Scientist: The target is a winged helix DNA-binding domain-containing protein from Methanococcus maripaludis: MLIETLGKKHVREILDLLNFHERVYFGEICEHVAINKGNLSKILNLLVSFKILKKEEEEEGKKLNKTYYSLTDFGKEAYSLYDIEKEIENKYSFE

The starting design is a 94-residue minibinder: MRDPEEMSAEELYNEAMRVAREVRRNYEEAKRLVKGDEAGLREKIRRFGRKVDYMEKLIRKAKSKKLLQRTLRRLREVLRELIAFLERVIAEQQ

Predicted complex (target, then binder):
């Protein structure tokens, strides 16, 4: 369920970061979002399974890779739902 | 314009905040000029607005020098894109 997923704790902040930087390493997301690595991994895997994010591995200079995440085209469009919420709230002047 | 790799963490933070203020200033001007109902221009404004809303928070929460360097580079890109957009809006109104 797209709306439920977008409403989960920390998801907005993760997507804000990925919208700003276009791609971010797992460790950088962990640094920015105050969440333990296990819970972050679970949320990121959920977002990938819903096709909101894609993950890729980078094998530069090391045998072991770094994992980074970025928004898919679907993810960018889903992220715009936060704008629609804001526009609805603003239109009716509750602020 | 200094290379972020040559800057200290303090210099990066201060420069990122300076560039963020320029981004906000240009965003507000673009928002003021785009008063029509043209969907394409309004969508561009919304996309810039999302970045503007979170850029200062992202700067303050960047704990590593490497993340600050990436943030500064990205802010400079956003500023360049925004200035180009603003120039296009002004030209189309002439």
């Amino acid at each position: 369920m797209l709306i439920e997923t977008l409403g989960k704790k920390h998801v907005r902040e993760i997507l804000d970061l990925l919208n700003f930087h276009e791609r971010v390493y797992f460790g950088e997301i962990c640094e920015h979002v105050a969440i333990n690595k296990g819970n972050l991994s679970k949320i990121l895997n959920l977002l990938v399974s819903f096709k909101i994010l894609k993950k890729e591995e980078e094998e530069e200079g090391k045998k072991l890779n770094k994992t980074y995440y970025s928004l898919t085209d679907f993810g960018k469009e889903a992220y715009s739902l936060y704008d629609i919420e804001k526009e609805i709230e603003n239109k009716y002047s509750f602020e | 314009m200094r290379d972020p790799e040559e800057m200290s963490a303090e210099e990066l933070y201060n420069e990122a905040m300076r560039v963020a203020r320029e981004v906000r200033r240009n965003y507000e001007e673009a928002k003021r000029l785009v008063k029509g109902d043209e969907a394409g221009l309004r969508e561009k404004i919304r996309r810039f607005g999302r970045k503007v809303d979170y850029m200062e928070k992202l700067i303050r929460k960047a704990k590593s020098k490497k993340l600050l360097q990436r943030t500064l580079r990205r802010l400079r890109e956003v500023l360049r894109e925004l200035i180009a957009f603003l120039e296009r809006v002004i030209a189309e109104q002439q």

Where do they meet?

Colleague: The binder's second and third helices lie against a mostly helical site. The target offers hydrophobic L17 and F20, histidines H21 and H32, and acidic residues including E13, D16, E22, E28, E31 and D83. Every structure and binding outcome here comes from computation, not experiment. Each candidate is compared with the parent sequence, the best design up to that point.

Scientist: Take K51->V/R74->H. Binder K51, in helix 2, rests on target F20. Binder R74, in helix 3, also touches F20, hydrogen-bonds to its backbone and forms a salt bridge with target E22. What happens?

Colleague: This candidate underperforms in silico, and its placement on the target is uncertain. Shortening both side chains may weaken the hold around F20, but their effects can't be separated.

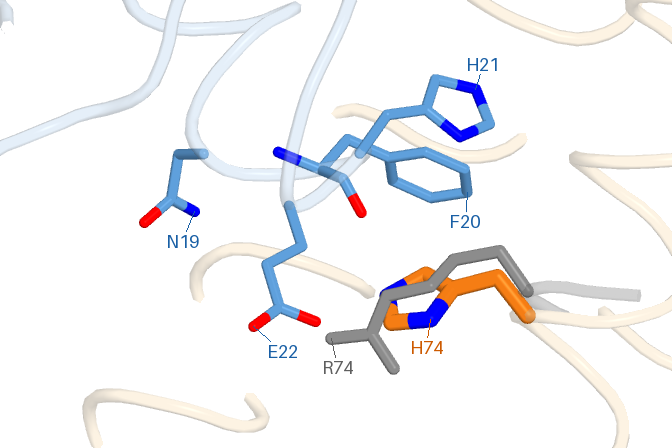
R74->H near target N19, F20, H21 and E22, with the old side chain gray, the new one orange and target residues blue. These views use one predicted model apiece and draw its polar contacts as dashes; some don't hold up in repeat predictions, and the text doesn't count them.

Scientist: What about K61->Y? That helix 2 lysine pairs with target E13, lies against target H32 and hydrogen-bonds to its backbone.

Colleague: It underperforms too. The tyrosine finds no lasting contact, and binder L58 loses target L17. A neutral ring probably can't replace a flexible, charged chain that reaches both an acid and a backbone carbonyl.

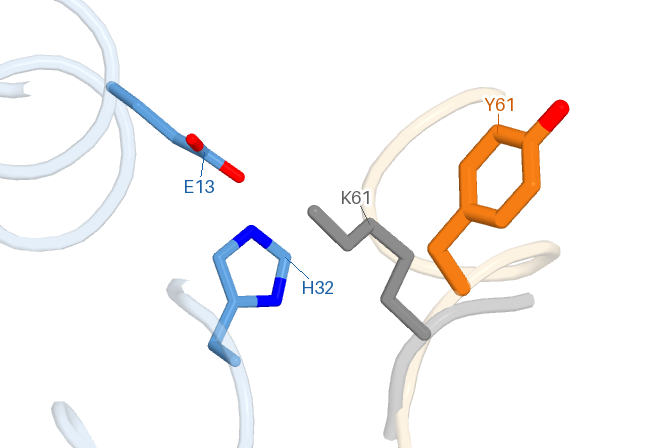
K61->Y beside target E13 and H32.

Scientist: And R47->Q/L67->F? Binder R47, in helix 2, has no consistent target contact, while L67, in helix 3, touches target E28.

Colleague: The pair outperforms the parent sequence in silico and carries forward. Q47 stays off the target, but F67 keeps E28 and adds target L17 and H21. Binder Y54 gains target F20, though binder S64 loses a hydrogen bond to target E31. The larger ring plausibly fills the space better, but neither swap is tested alone.

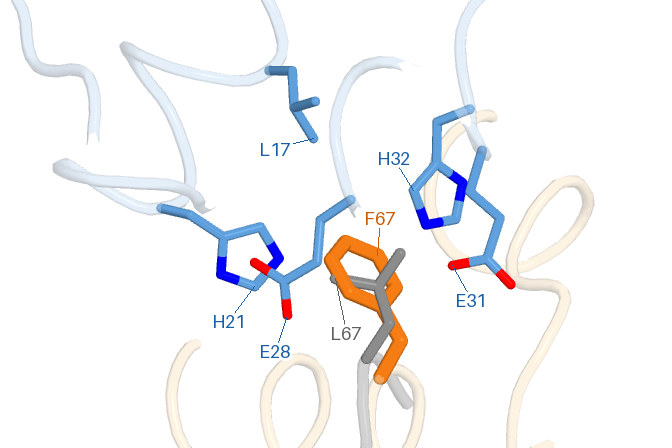
L67->F among target L17, H21, E28, E31 and H32.

Scientist: How does R70->F fare? This helix 3 arginine forms a salt bridge with target E28 and a hydrogen bond to the backbone of target R23.

Colleague: It outperforms, so F70 joins the parent sequence. Both polar bonds go, and the ring settles against target H21, which binder F67 gives up. Binder L58 now touches target H32. Covering H21 from here may be worth more than the arginine's bonds.

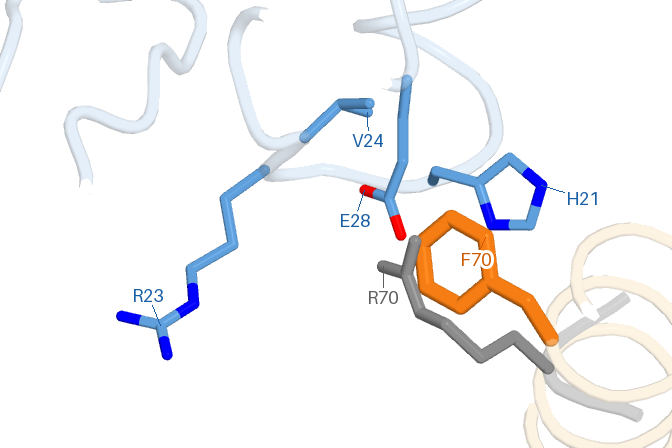
R70->F with target H21, R23, V24 and E28.

Scientist: Consider R74->Y. The arginine now lies along target F20, H21 and E22, with its backbone hydrogen bond and salt bridge intact.

Colleague: The candidate underperforms by a wide margin, with no reliable binding arrangement predicted. Tyrosine has length but no positive charge, and its rigid ring may fit this loop poorly.

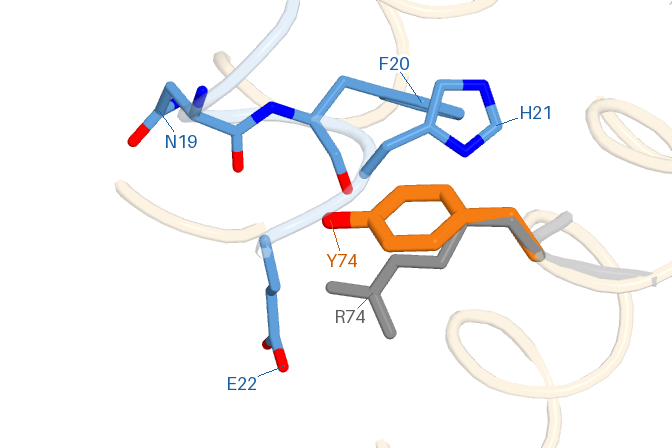
R74->Y, laid onto the earlier design's pose, near target N19, F20, H21 and E22.

Scientist: What of M55->F/F67->L? Binder M55, in helix 2, touches target F20, and F67 currently leans on target H32.

Colleague: In silico it underperforms badly, and the model can't place it with confidence. A rigid ring at 55 could crowd F20, or the smaller leucine could leave a gap. Either or both may be responsible.

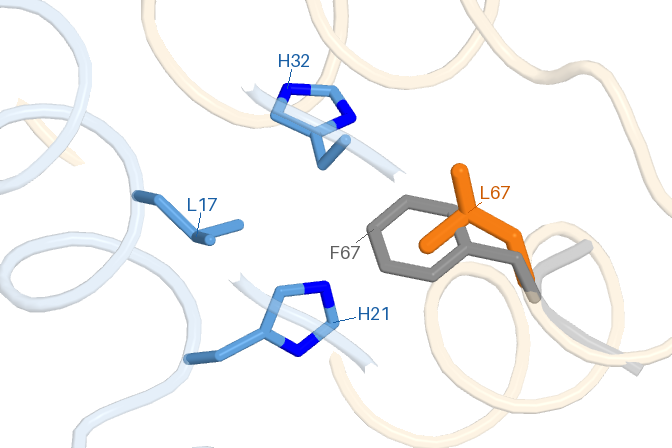
F67->L, laid onto the earlier design's pose, with target L17, H21 and H32.

Scientist: Suppose R74->H comes alone, replacing the arginine that spans target F20 to E22.

Colleague: It underperforms heavily, again without a dependable pose, so this swap does harm even with binder K51 intact. Histidine is shorter and mostly uncharged, which probably rules out bonding to both the F20 backbone and E22.

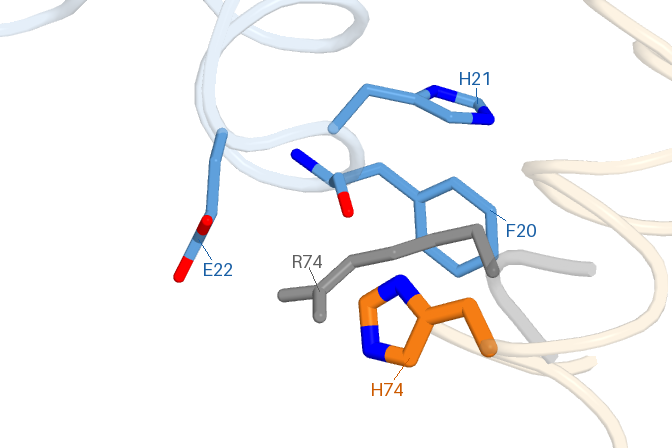
R74->H beside target F20, H21 and E22.

Scientist: And R74->Q, in place of those same contacts?

Colleague: Glutamine also underperforms by far, and its docking is unresolved. An amide can donate hydrogen bonds, but that apparently doesn't replace arginine's reach and charged tip.

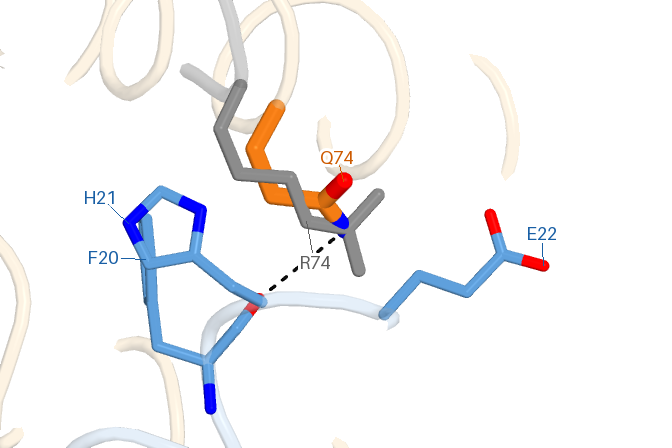
R74->Q beside target F20, H21 and E22.

Scientist: What does L58->I do? The leucine, in helix 2, sits against target F20, H21 and H32.

Colleague: That candidate outperforms in silico and becomes the parent sequence. I58 touches target L17, F20 and H21. Its neighbors adjust: binder Y54 moves from target F20 to H32, F67 moves from H32 to H21, and K61 regains the H32 backbone. The two side chains are the same size, so branching nearer the backbone probably suits this hydrophobic patch better.

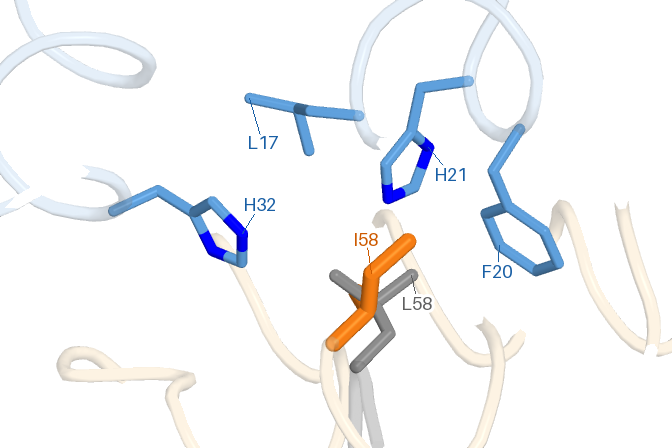
L58->I among target L17, F20, H21 and H32.

Scientist: Take K51->D/K61->I. Binder K51 touches target F20, while K61 holds target E13 and H32.

Colleague: This one underperforms sharply. The binder shifts, neither new residue keeps a steady contact, and binder Y54 lets go of target H32. Removing two positive charges and adding a negative one probably sits badly with so acidic a surface, though the blame can't be divided.

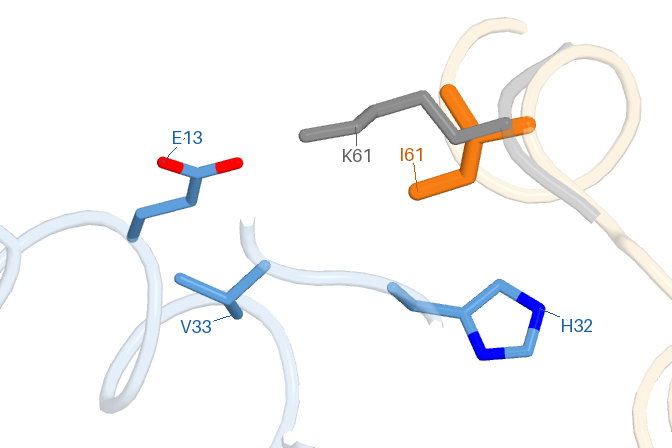
K61->I near target E13, H32 and V33.

Scientist: How about F67->L/F70->R, which restores both starting residues? Binder F67 touches target H21 and E28, and F70 touches H21.

Colleague: The reversal underperforms. R70 recovers the salt bridge with target E28 and the bond to the R23 backbone, and binder K63 and S64 hydrogen-bond to target E31. Yet L67 touches only E28, and binder positions 58, 67 and 70 all lose H21. The added polar bonds seem not to repay the lost packing.

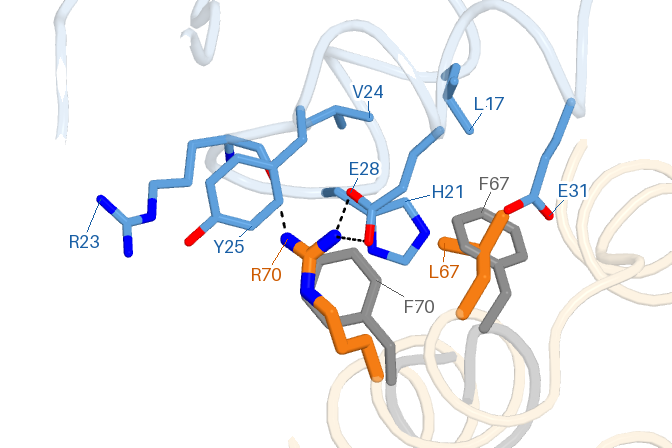
F70->R and F67->L with target L17, H21, R23, V24, Y25, E28 and E31.

Scientist: And Y54->S/F70->K? Binder Y54, in helix 2, touches target D16, L17 and H32 and hydrogen-bonds to H32. F70 rests on target H21.

Colleague: Together they outperform the parent sequence in silico, and both stay. S54 keeps only D16, while binder F67 reaches L17 and I58 trades H21 for H32. K70 lays its hydrocarbon stem against H21, pairs with target E28 and bonds to the target R23 backbone. Lysine may combine what phenylalanine and arginine each offer, but the serine could also help by making room.

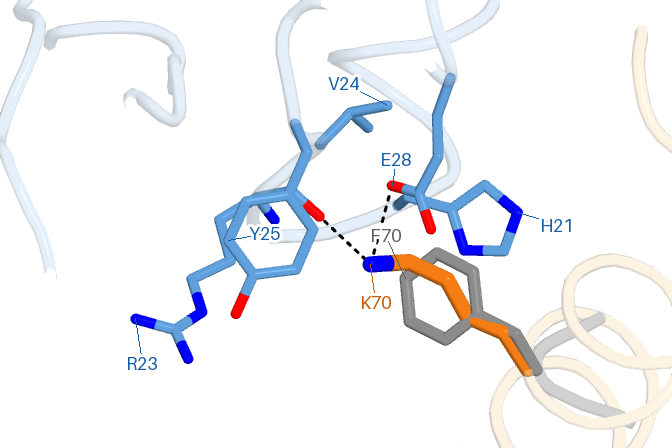
F70->K with target H21, R23, V24, Y25 and E28.

Scientist: What happens with R74->E? The arginine still spans target F20, H21 and E22.

Colleague: It underperforms. E74 touches only F20, without the backbone bond or salt bridge, and binder T71 now meets F20 too. Repulsion from E22 is plausible, but the contacts don't explain why the setback is smaller than with glutamine. The parent sequence differs between those comparisons.

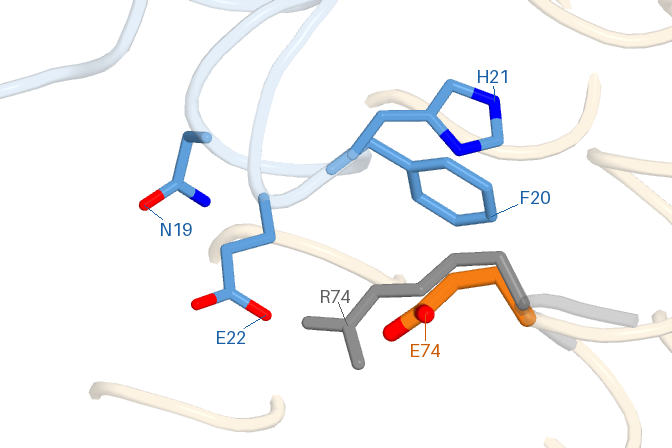
R74->E near target N19, F20, H21 and E22.

Scientist: Consider R50->Q/K51->E. Binder R50, in helix 2, lies against target Y79 and D83 and forms a salt bridge with D83. K51 touches target F20.

Colleague: In silico, the pair underperforms. Both new residues keep those neighbors, with Q50 hydrogen-bonding to D83, and binder R46 takes over the salt bridge. Farther off, binder R74 loses target E22. That loss or the more negative binder surface could account for the result.

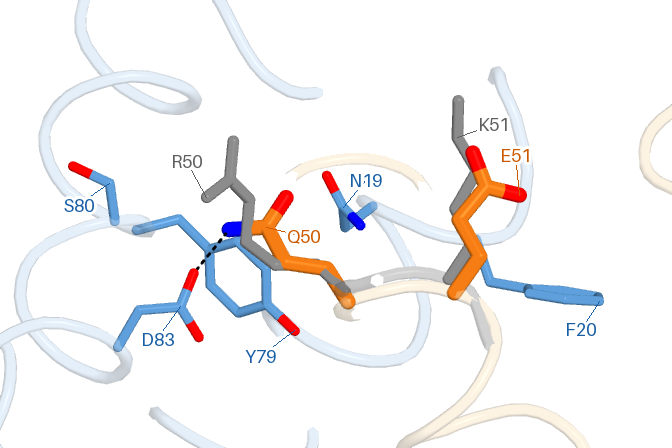
R50->Q and K51->E with target N19, F20, Y79, S80 and D83.

Scientist: What about R74->Y on the current parent sequence, where the arginine bonds to the target's F20 backbone and E22?

Colleague: It underperforms by a large margin here as well. This time the tyrosine is modelled touching F20 and bonding to its backbone, but target H21 and E22 are out of contact. The backbone bond alone appears insufficient.

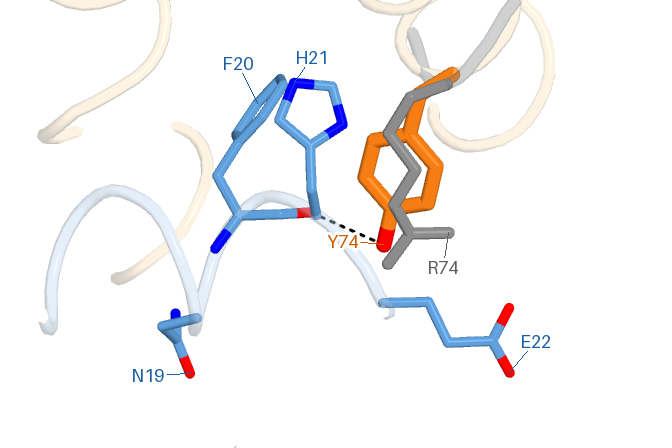
R74->Y near target N19, F20, H21 and E22.

Scientist: And F67->Y/K70->W? Binder F67 touches target L17, H21 and E28. K70 touches H21 and bonds to target E28 and the R23 backbone.

Colleague: The candidate underperforms. Y67 leaves its three neighbors to hydrogen-bond with target H32. W70 covers target H21, V24 and E28 but makes neither of lysine's polar bonds. The hydroxyl may draw the ring away from L17, or tryptophan may be a poor trade for the charge.

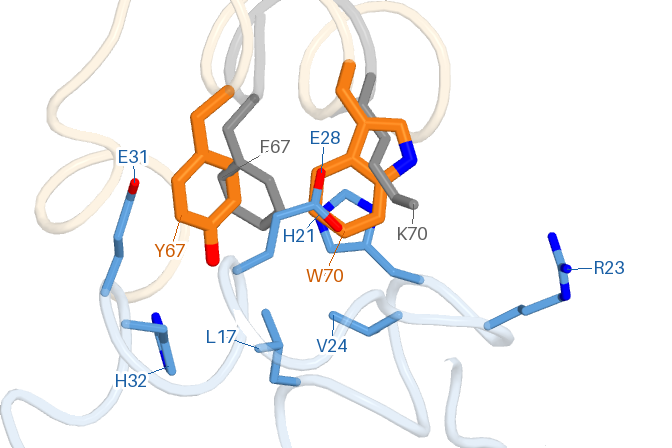
K70->W and F67->Y among target L17, H21, R23, V24, E28, E31 and H32.

Scientist: Which design comes out best overall?

Colleague: The one carrying R47->Q/Y54->S/L58->I/L67->F/R70->K relative to the start. It far outperforms the starting design in silico, and its interface is predicted with confidence: MRDPEEMSAEELYNEAMRVAREVRRNYEEAKRLVKGDEAGLREKIRQFGRKVDSMEKIIRKAKSKKFLQKTLRRLREVLRELIAFLERVIAEQQ

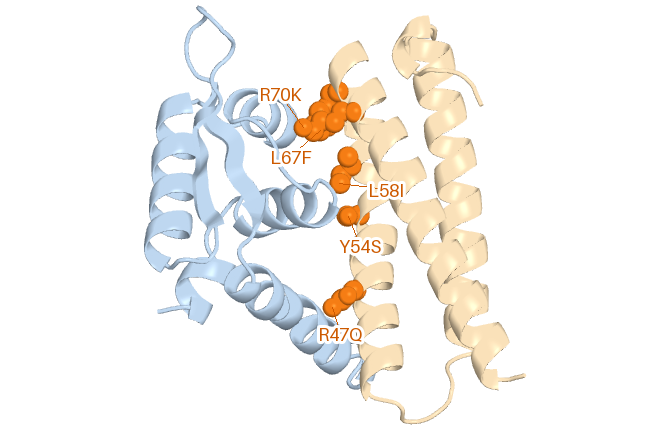
The whole final complex, with the target pale blue, the binder pale orange and side chains that differ from the start as orange spheres.

Scientist: So what does this target want from a binder?

Colleague: The predictions favor a hydrophobic center ringed by long, positively charged side chains. In the center, binder I58 and F67 cover target L17 and the histidines, while M55 and L75 meet target F20. Position 70 does well with a side chain that lies against target H21, and the best design uses lysine, which also reaches E28. A small serine is acceptable at 54, at least alongside that lysine.

Around the edge, the clearest preference is arginine at 74, bonding to the target's F20 backbone and E22, since histidine, glutamine, glutamate and tyrosine all underperform. The predictions also favor K61 for target E13 and H32 and, on evidence from paired swaps only, R50 for target D83 and K51 beside F20. They argue against stripping those positive charges, putting acids near F20, or giving up central packing simply to add hydrogen bonds.